# Fitting a helical minibinder to a YbjN domain

An arginine, set in a loop just after a tryptophan, marks this site on the YbjN domain-containing protein from Gleimia hominis. Nearby, strands present a mix of hydrophobic and polar side chains, bordered by charged loops. The binder is an 81-residue miniprotein that lays two helices against this surface.

Target sequence: MSVKEVTKPRVNKVLKELNVDPIAAEDGSLVAQYVDALISVSVEEHSVIVSTVWRGLFRERADVDKLLPFVNSLNEMFATGRVVATEDKEKSMIVIQSLPIATGLTDSQLKASLQAMLVTSSQLCDEAAARFPHLITWKKD

Starting binder: NRRRRRREIRFQIAIIERWIKLWEQYMEAAEKRLEKKAEKSGDSEKLRRILERMKAGNKEQIDAFKGILEELREEEEALEQ

All structures and binding effects here come from computation, and none is an experimental measurement. Each step edits the parent sequence, meaning the best design so far, and is compared with it. Edited residues always belong to the binder, and their contact partners to the target.

## 1. Positions 5 and 19

Changing arginine 5 to glutamate and tryptophan 19 to leucine, both in helix 1, is computed to be strongly unfavorable. In the parent, Arg5 pairs with Glu87, while Trp19 covers Leu38, Ser40, Ser51 and Val53. The variant cannot be placed reliably. Charge reversal and lost ring surface could both contribute.

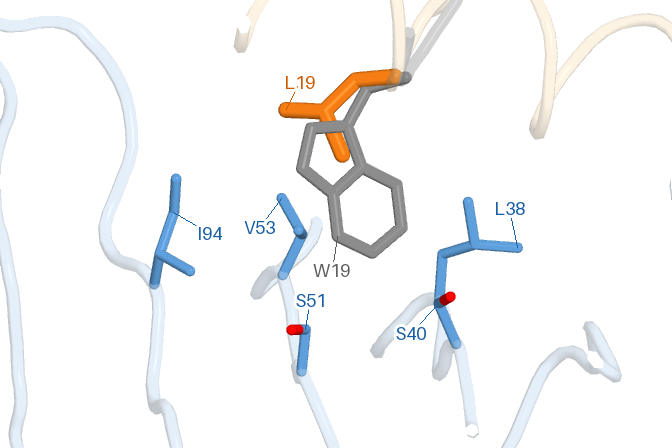
Tryptophan 19 to leucine near the target's Leu38, Ser40 and Val53, with the old side chain gray, the new one orange and target residues blue. The close-ups each come from a single predicted structure, whose polar contacts are dashed; some don't hold up in repeat predictions, and the text doesn't count them.

## 2. Positions 22, 60 and 75

With leucine 22 to methionine in helix 1, plus glutamate 60 to aspartate and glutamate 75 to methionine in helix 2, the modelled interaction gets much weaker. Leu22 rests on Val31, Glu60 grazes Thr137, and Glu75 forms a salt bridge with Lys89. Methionine cannot keep that bridge, but with no dependable pose the cause stays open.

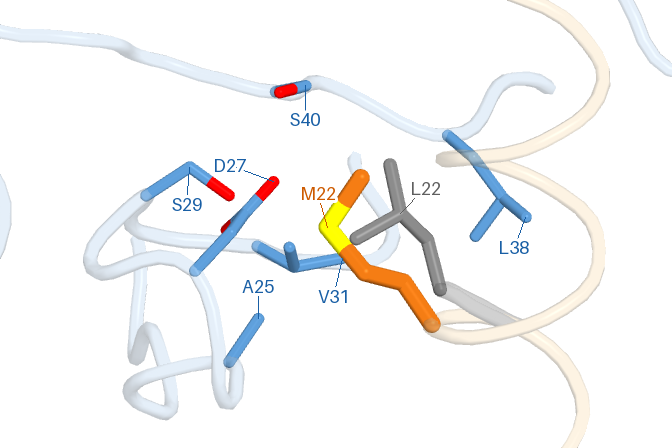
Leucine 22 to methionine beside the target's Asp27, Val31 and Ser40.

## 3. Positions 25 and 33

Glutamine 25 to tyrosine and arginine 33 to lysine, along helix 1, are computed to be very unfavorable together. Gln25 hydrogen-bonds to the backbone and side chain of Glu26. Arg33 pairs with Asp21 and bonds to the backbone there and at Pro22. No convincing complex emerges, perhaps because a bulky ring cannot reproduce the amide's bonds.

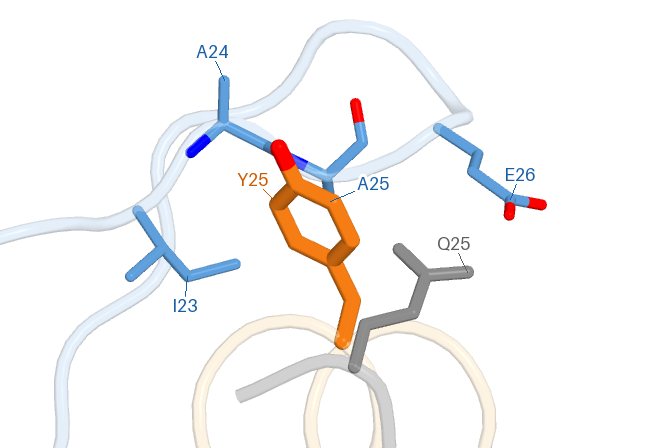
Glutamine 25 to tyrosine, laid onto the earlier design's pose, near the target's Ala25 and Glu26.

## 4. Positions 26 and 61

The modelled interaction weakens sharply with tyrosine 26 to tryptophan and glutamine 61 to alanine. From helix 1, Tyr26 lies against Ile23, Val31, Ala32, Gln33 and Leu38. From helix 2, Gln61 hydrogen-bonds to Arg55. The variant's placement is uncertain: tryptophan may crowd its site, and alanine has no side-chain bonds to offer.

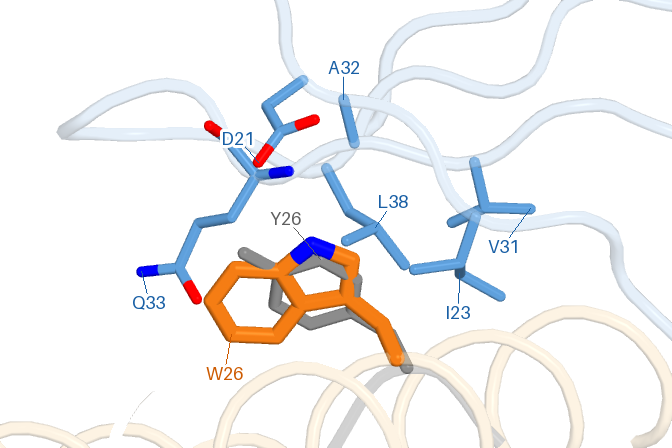
Tyrosine 26 to tryptophan among the target's Ile23, Val31, Gln33 and Leu38.

## 5. Positions 33 and 64

Arginine 33 to lysine, now with alanine 64 to histidine in helix 2, is computed to be strongly favorable. Lys33 gives up the backbone bonds but keeps the Asp21 salt bridge. His64 retains alanine's contact with Leu57 and adds a hydrogen bond to the backbone of Lys91, plausibly tying two loops to the helix. The binder's Arg5 also gains a salt bridge with Asp88.

Both edits enter the parent sequence. Since lysine is tolerated here, Tyr25 becomes the likelier problem in step 3.

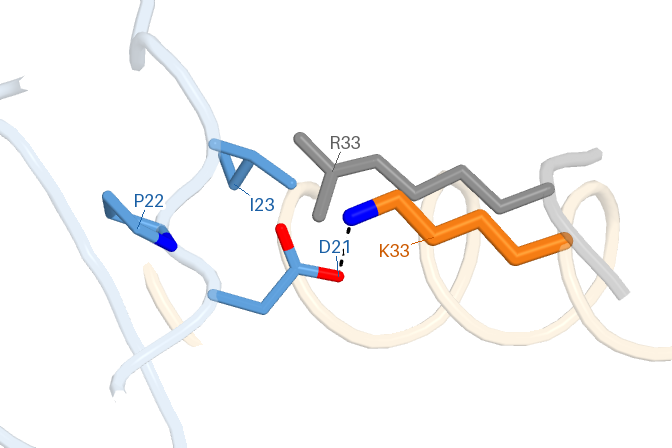
Arginine 33 to lysine beside the target's Asp21, Pro22 and Ile23.

## 6. Positions 18, 61 and 71

Combining arginine 18 to methionine, glutamine 61 to lysine and glutamate 71 to isoleucine makes the modelled interaction far weaker. Arg18, in helix 1, pairs with Asp27 and bonds to Ser40. On helix 2, Gln61 holds the Arg55 backbone and Glu71 pairs with Lys91. No reliable pose remains, which may reflect removing two salt bridges and bringing a positive charge toward Arg55.

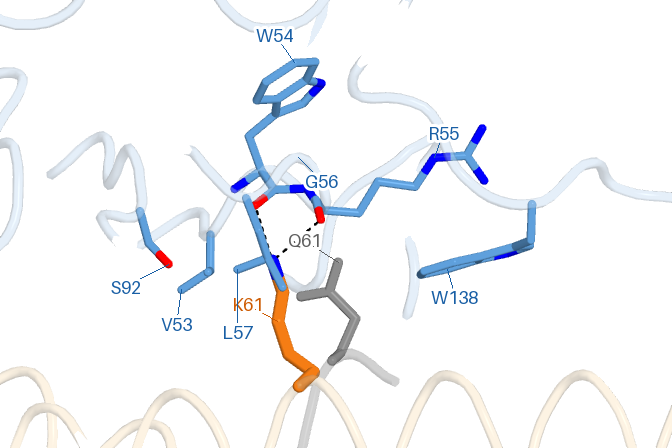
Glutamine 61 to lysine near the target's Trp54, Arg55 and Leu57.

## 7. Positions 18 and 19

Arginine 18 to lysine with tryptophan 19 to isoleucine is computed to be heavily unfavorable. The parent uses these neighbors to reach Asp27 and cover the strands around Val53, and the variant finds no clear placement. Lysine keeps the charge but has fewer hydrogen-bond donors, while isoleucine, like leucine earlier, offers less surface than tryptophan.

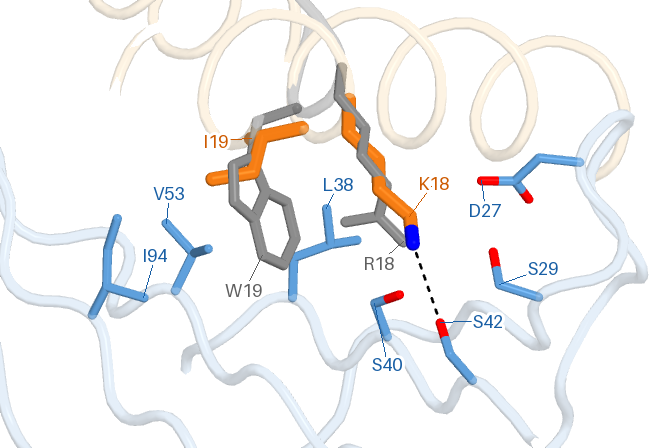
Arginine 18 to lysine and tryptophan 19 to isoleucine near the target's Asp27, Ser40 and Val53.

## 8. Positions 18 and 60

After arginine 18 to alanine and glutamate 60 to tyrosine, the modelled interaction is much weaker. In the current parent, Glu60 pairs with Arg59 and bonds to Thr137, while Arg18 holds Asp27. Each helix thus loses a charged partner for the target, possibly explaining why the complex is no longer well defined.

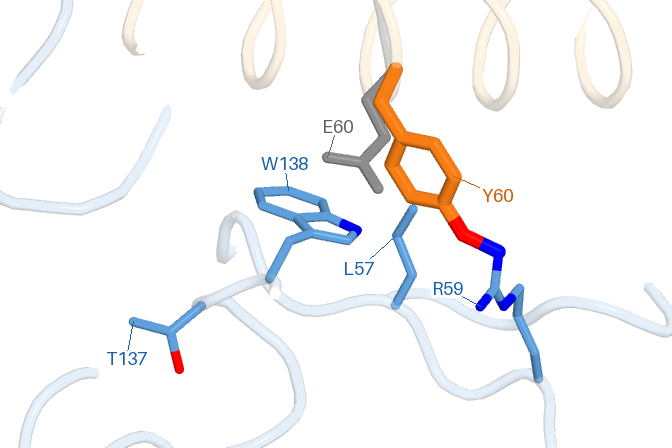
Glutamate 60 to tyrosine near the target's Leu57, Arg59 and Thr137.

## 9. Positions 22 and 26

Leucine 22 to phenylalanine and tyrosine 26 to leucine prove very unfavorable in the computation. The original residues sit a helical turn apart and both touch Val31, with Tyr26 extending to Ala32, Gln33 and Leu38. Moving the aromatic bulk may spoil that fit, though the resulting pose is too uncertain to tell.

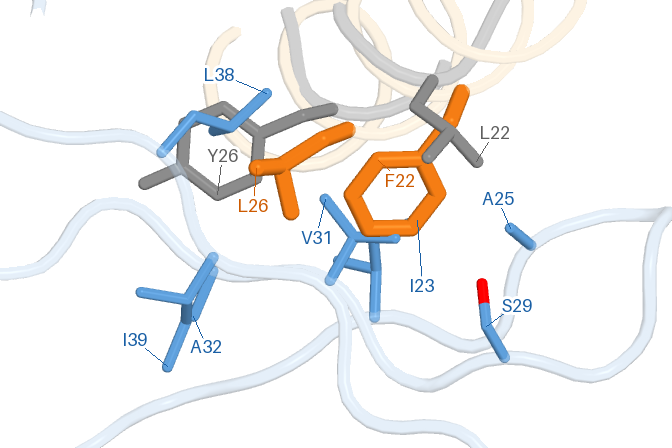
Leucine 22 to phenylalanine and tyrosine 26 to leucine, laid onto the earlier design's pose, near the target's Ile23, Val31 and Leu38.

## 10. Positions 33, 65 and 68

Lysine 33 to glutamate, phenylalanine 65 to methionine and isoleucine 68 to threonine greatly weaken the modelled interaction. Glu33 loses the Asp21 bridge, as expected for two acids. On helix 2, Met65 abandons phenylalanine's contacts with Val53 and Ser92, and Thr68 only brushes Lys89 and Lys91, where isoleucine was seated. Any of these losses could matter.

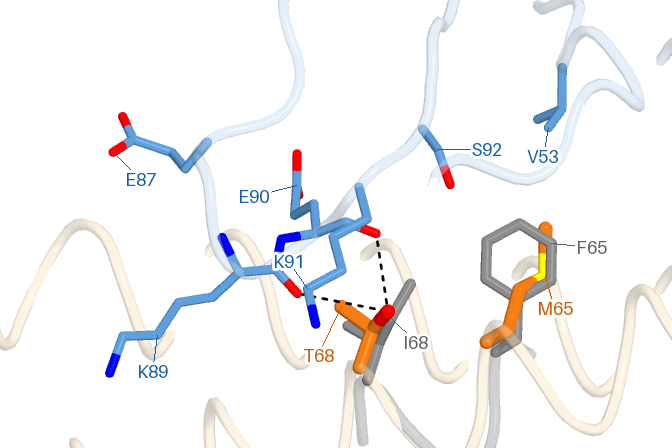
Phenylalanine 65 to methionine and isoleucine 68 to threonine near the target's Val53, Lys89, Lys91 and Ser92.

## 11. Positions 72 and 75

Late in helix 2, leucine 72 to tyrosine and glutamate 75 to arginine are computed to be unfavorable. Leu72 nestles against Asp88 and Lys89, whereas tyrosine just skims Glu87. Arg75 removes a like-charge approach to Asp88 but forfeits the Lys89 salt bridge. The hold on this loop appears to loosen.

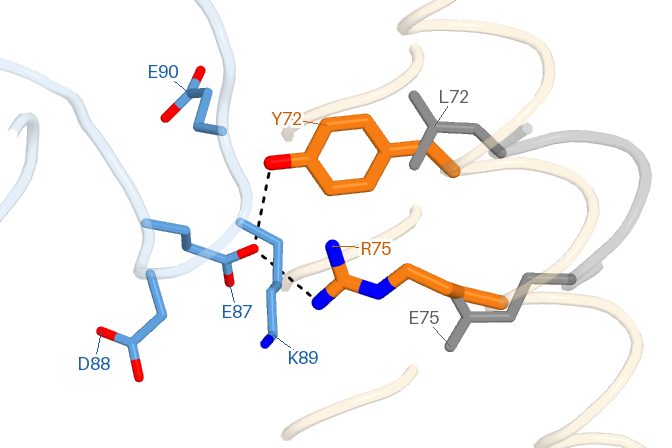
Leucine 72 to tyrosine and glutamate 75 to arginine beside the target's Glu87, Asp88 and Lys89.

## 12. Positions 22, 36 and 65

With leucine 22 to histidine, lysine 36 to glutamine and phenylalanine 65 to histidine, the modelled interaction gets stronger. His22 keeps the Val31 contact and adds hydrogen bonds to Asp27 and Ser40. His65 trades packing on Val53 and Ser92 for a hydrogen bond to Ser92. Position 36, in helix 1, makes no lasting contact either way.

Nearby in the binder, Arg18 releases Ser40, and Trp19 exchanges Leu38 and Ser40 for Glu87 and Ile94. Small polar rings seem to suit these partly polar spots, though neither is tested alone. All three edits join the parent sequence.

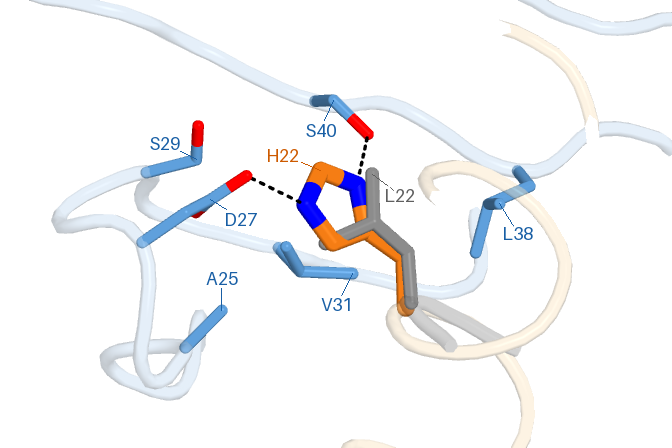
Leucine 22 to histidine among the target's Asp27, Val31 and Ser40.

## 13. Positions 8, 23 and 67

Glutamate 8 to histidine and tryptophan 23 to methionine in helix 1, with glycine 67 to arginine in helix 2, are computed to be unfavorable. Two previously unengaged positions find partners: His8 bonds to Glu87, and Arg67 pairs with Glu90, although close to the positive Arg59. Met23 still touches Leu38 and Val53. The smaller side chain there, or the binder's Arg5 and Gln12 losing their bonds to Asp88, may outweigh the gains.

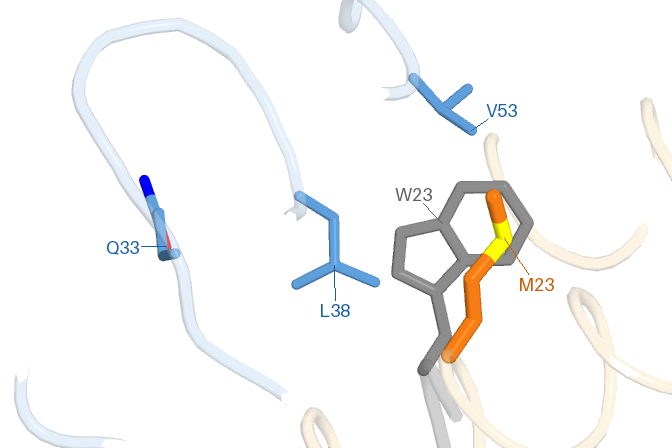
Tryptophan 23 to methionine near the target's Gln33, Leu38 and Val53.

## 14. Positions 57, 72 and 75

The modelled interaction becomes far weaker with glycine 57 to aspartate, leucine 72 to tyrosine and glutamate 75 to arginine, all in helix 2. Asp57 forms a salt bridge with Arg55, which glycine only grazed. Tyr72 leaves Asp88 and Lys89 for Glu87, and Arg75 pairs with Asp88 instead of Lys89. The binder's Arg5 and Gln12 lose their bonds to Asp88, but the contacts do not fully explain so large a drop.

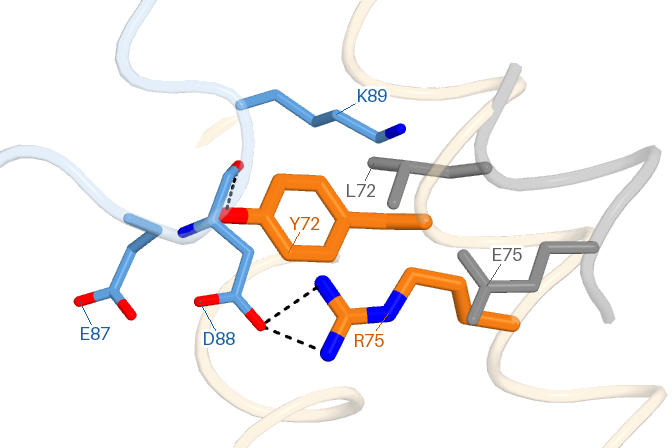
Leucine 72 to tyrosine and glutamate 75 to arginine near the target's Glu87, Asp88 and Lys89.

## 15. Positions 5, 61 and 75

Arginine 5 to alanine, glutamine 61 to asparagine and glutamate 75 to methionine are computed to be strongly unfavorable. The salt bridges to Asp88 and Lys89 disappear, with Met75 leaning on Glu87 instead. Asn61, one carbon shorter than glutamine, loses the bond to the Arg55 backbone. The binder shifts, consistent with losing several anchors at once.

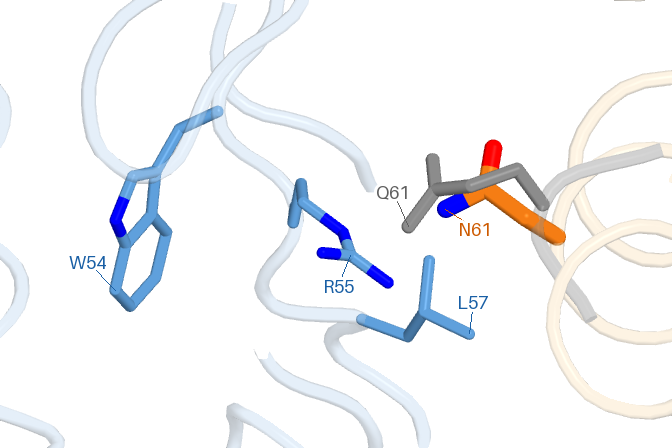
Glutamine 61 to asparagine beside the target's Trp54, Arg55 and Leu57.

## 16. Positions 18 and 67

Pairing arginine 18 to lysine with glycine 67 to arginine leaves the modelled interaction much weaker. Arg18 binds Asp27 and Ser29 in this parent, but lysine scarcely reaches either. Arg67 again pairs with Glu90 while approaching Arg59, and the binder changes position. Charge alone seems insufficient at position 18, though Arg67 may share responsibility.

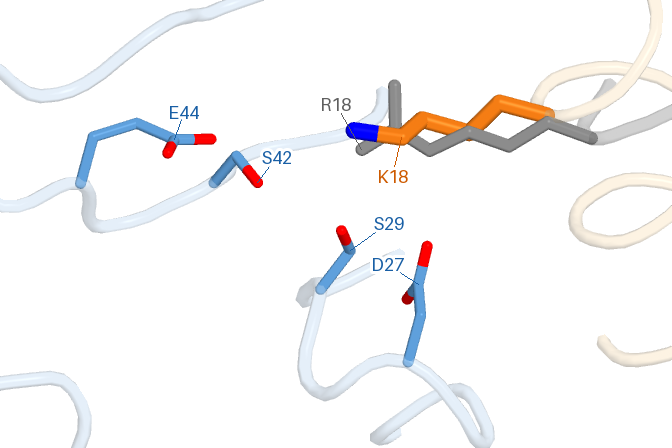
Arginine 18 to lysine near the target's Asp27, Ser29 and Ser42.

## 17. Positions 18, 23 and 25

In helix 1, arginine 18 to threonine, tryptophan 23 to valine and glutamine 25 to glutamate weaken the modelled interaction. Thr18 loses the bonds to Asp27 and Ser29, and Val23 keeps Leu38 but no longer reaches Val53. Glu25 preserves the backbone bond to Glu26, but replaces the side-chain bond with a probably repulsive meeting of two acids.

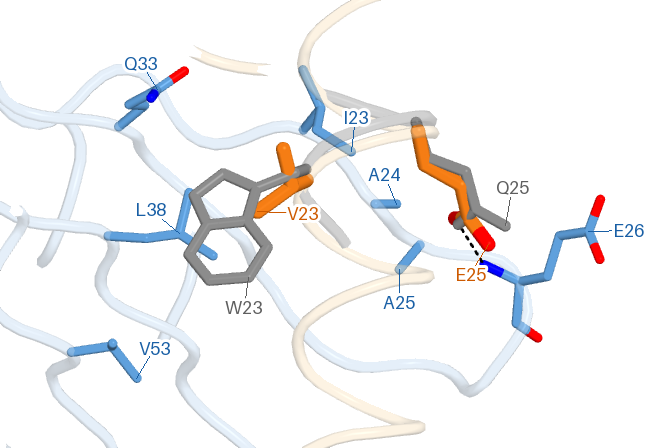
Tryptophan 23 to valine and glutamine 25 to glutamate near the target's Glu26, Leu38 and Val53.

## What the target wants

The best design comes from step 12 and carries His22, Lys33, Gln36, His64 and His65. It has a confidently predicted interface and is computed to be much more favorable than the start.

Final binder: NRRRRRREIRFQIAIIERWIKHWEQYMEAAEKKLEQKAEKSGDSEKLRRILERMKAGNKEQIDHHKGILEELREEEEALEQ

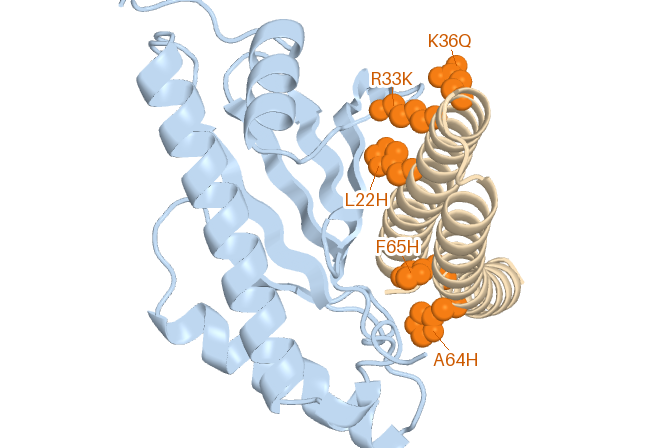
The final complex, with the target pale blue, the binder pale orange and side chains that differ from the start as orange spheres.

Because edits always came in groups, preferences at single positions are inferences. On helix 1, the predictions favor Trp19, Trp23 and Tyr26 covering the target's hydrophobic strand residues, with His22 bonding to the polar groups alongside. Around them, the binder's Arg5, Arg18 and Lys33 meet the target's Asp88, Asp27 and Asp21, and a neutral Gln25 suits the target's Glu26.

On helix 2, the predictions favor Gln61 reaching the target's Arg55 backbone, and His64 and His65 bonding to its Lys91 backbone and Ser92. The binder's Ile68 and Leu72 rest on that same lysine-bearing loop, while its Glu60, Glu71 and Glu75 pair with the target's Arg59, Lys91 and Lys89.

The predictions argue against shrinking the tryptophans, replacing Arg18 even with lysine, shortening Gln61, or adding salt bridges at the expense of the existing hold on the target's Asp88 and Lys89.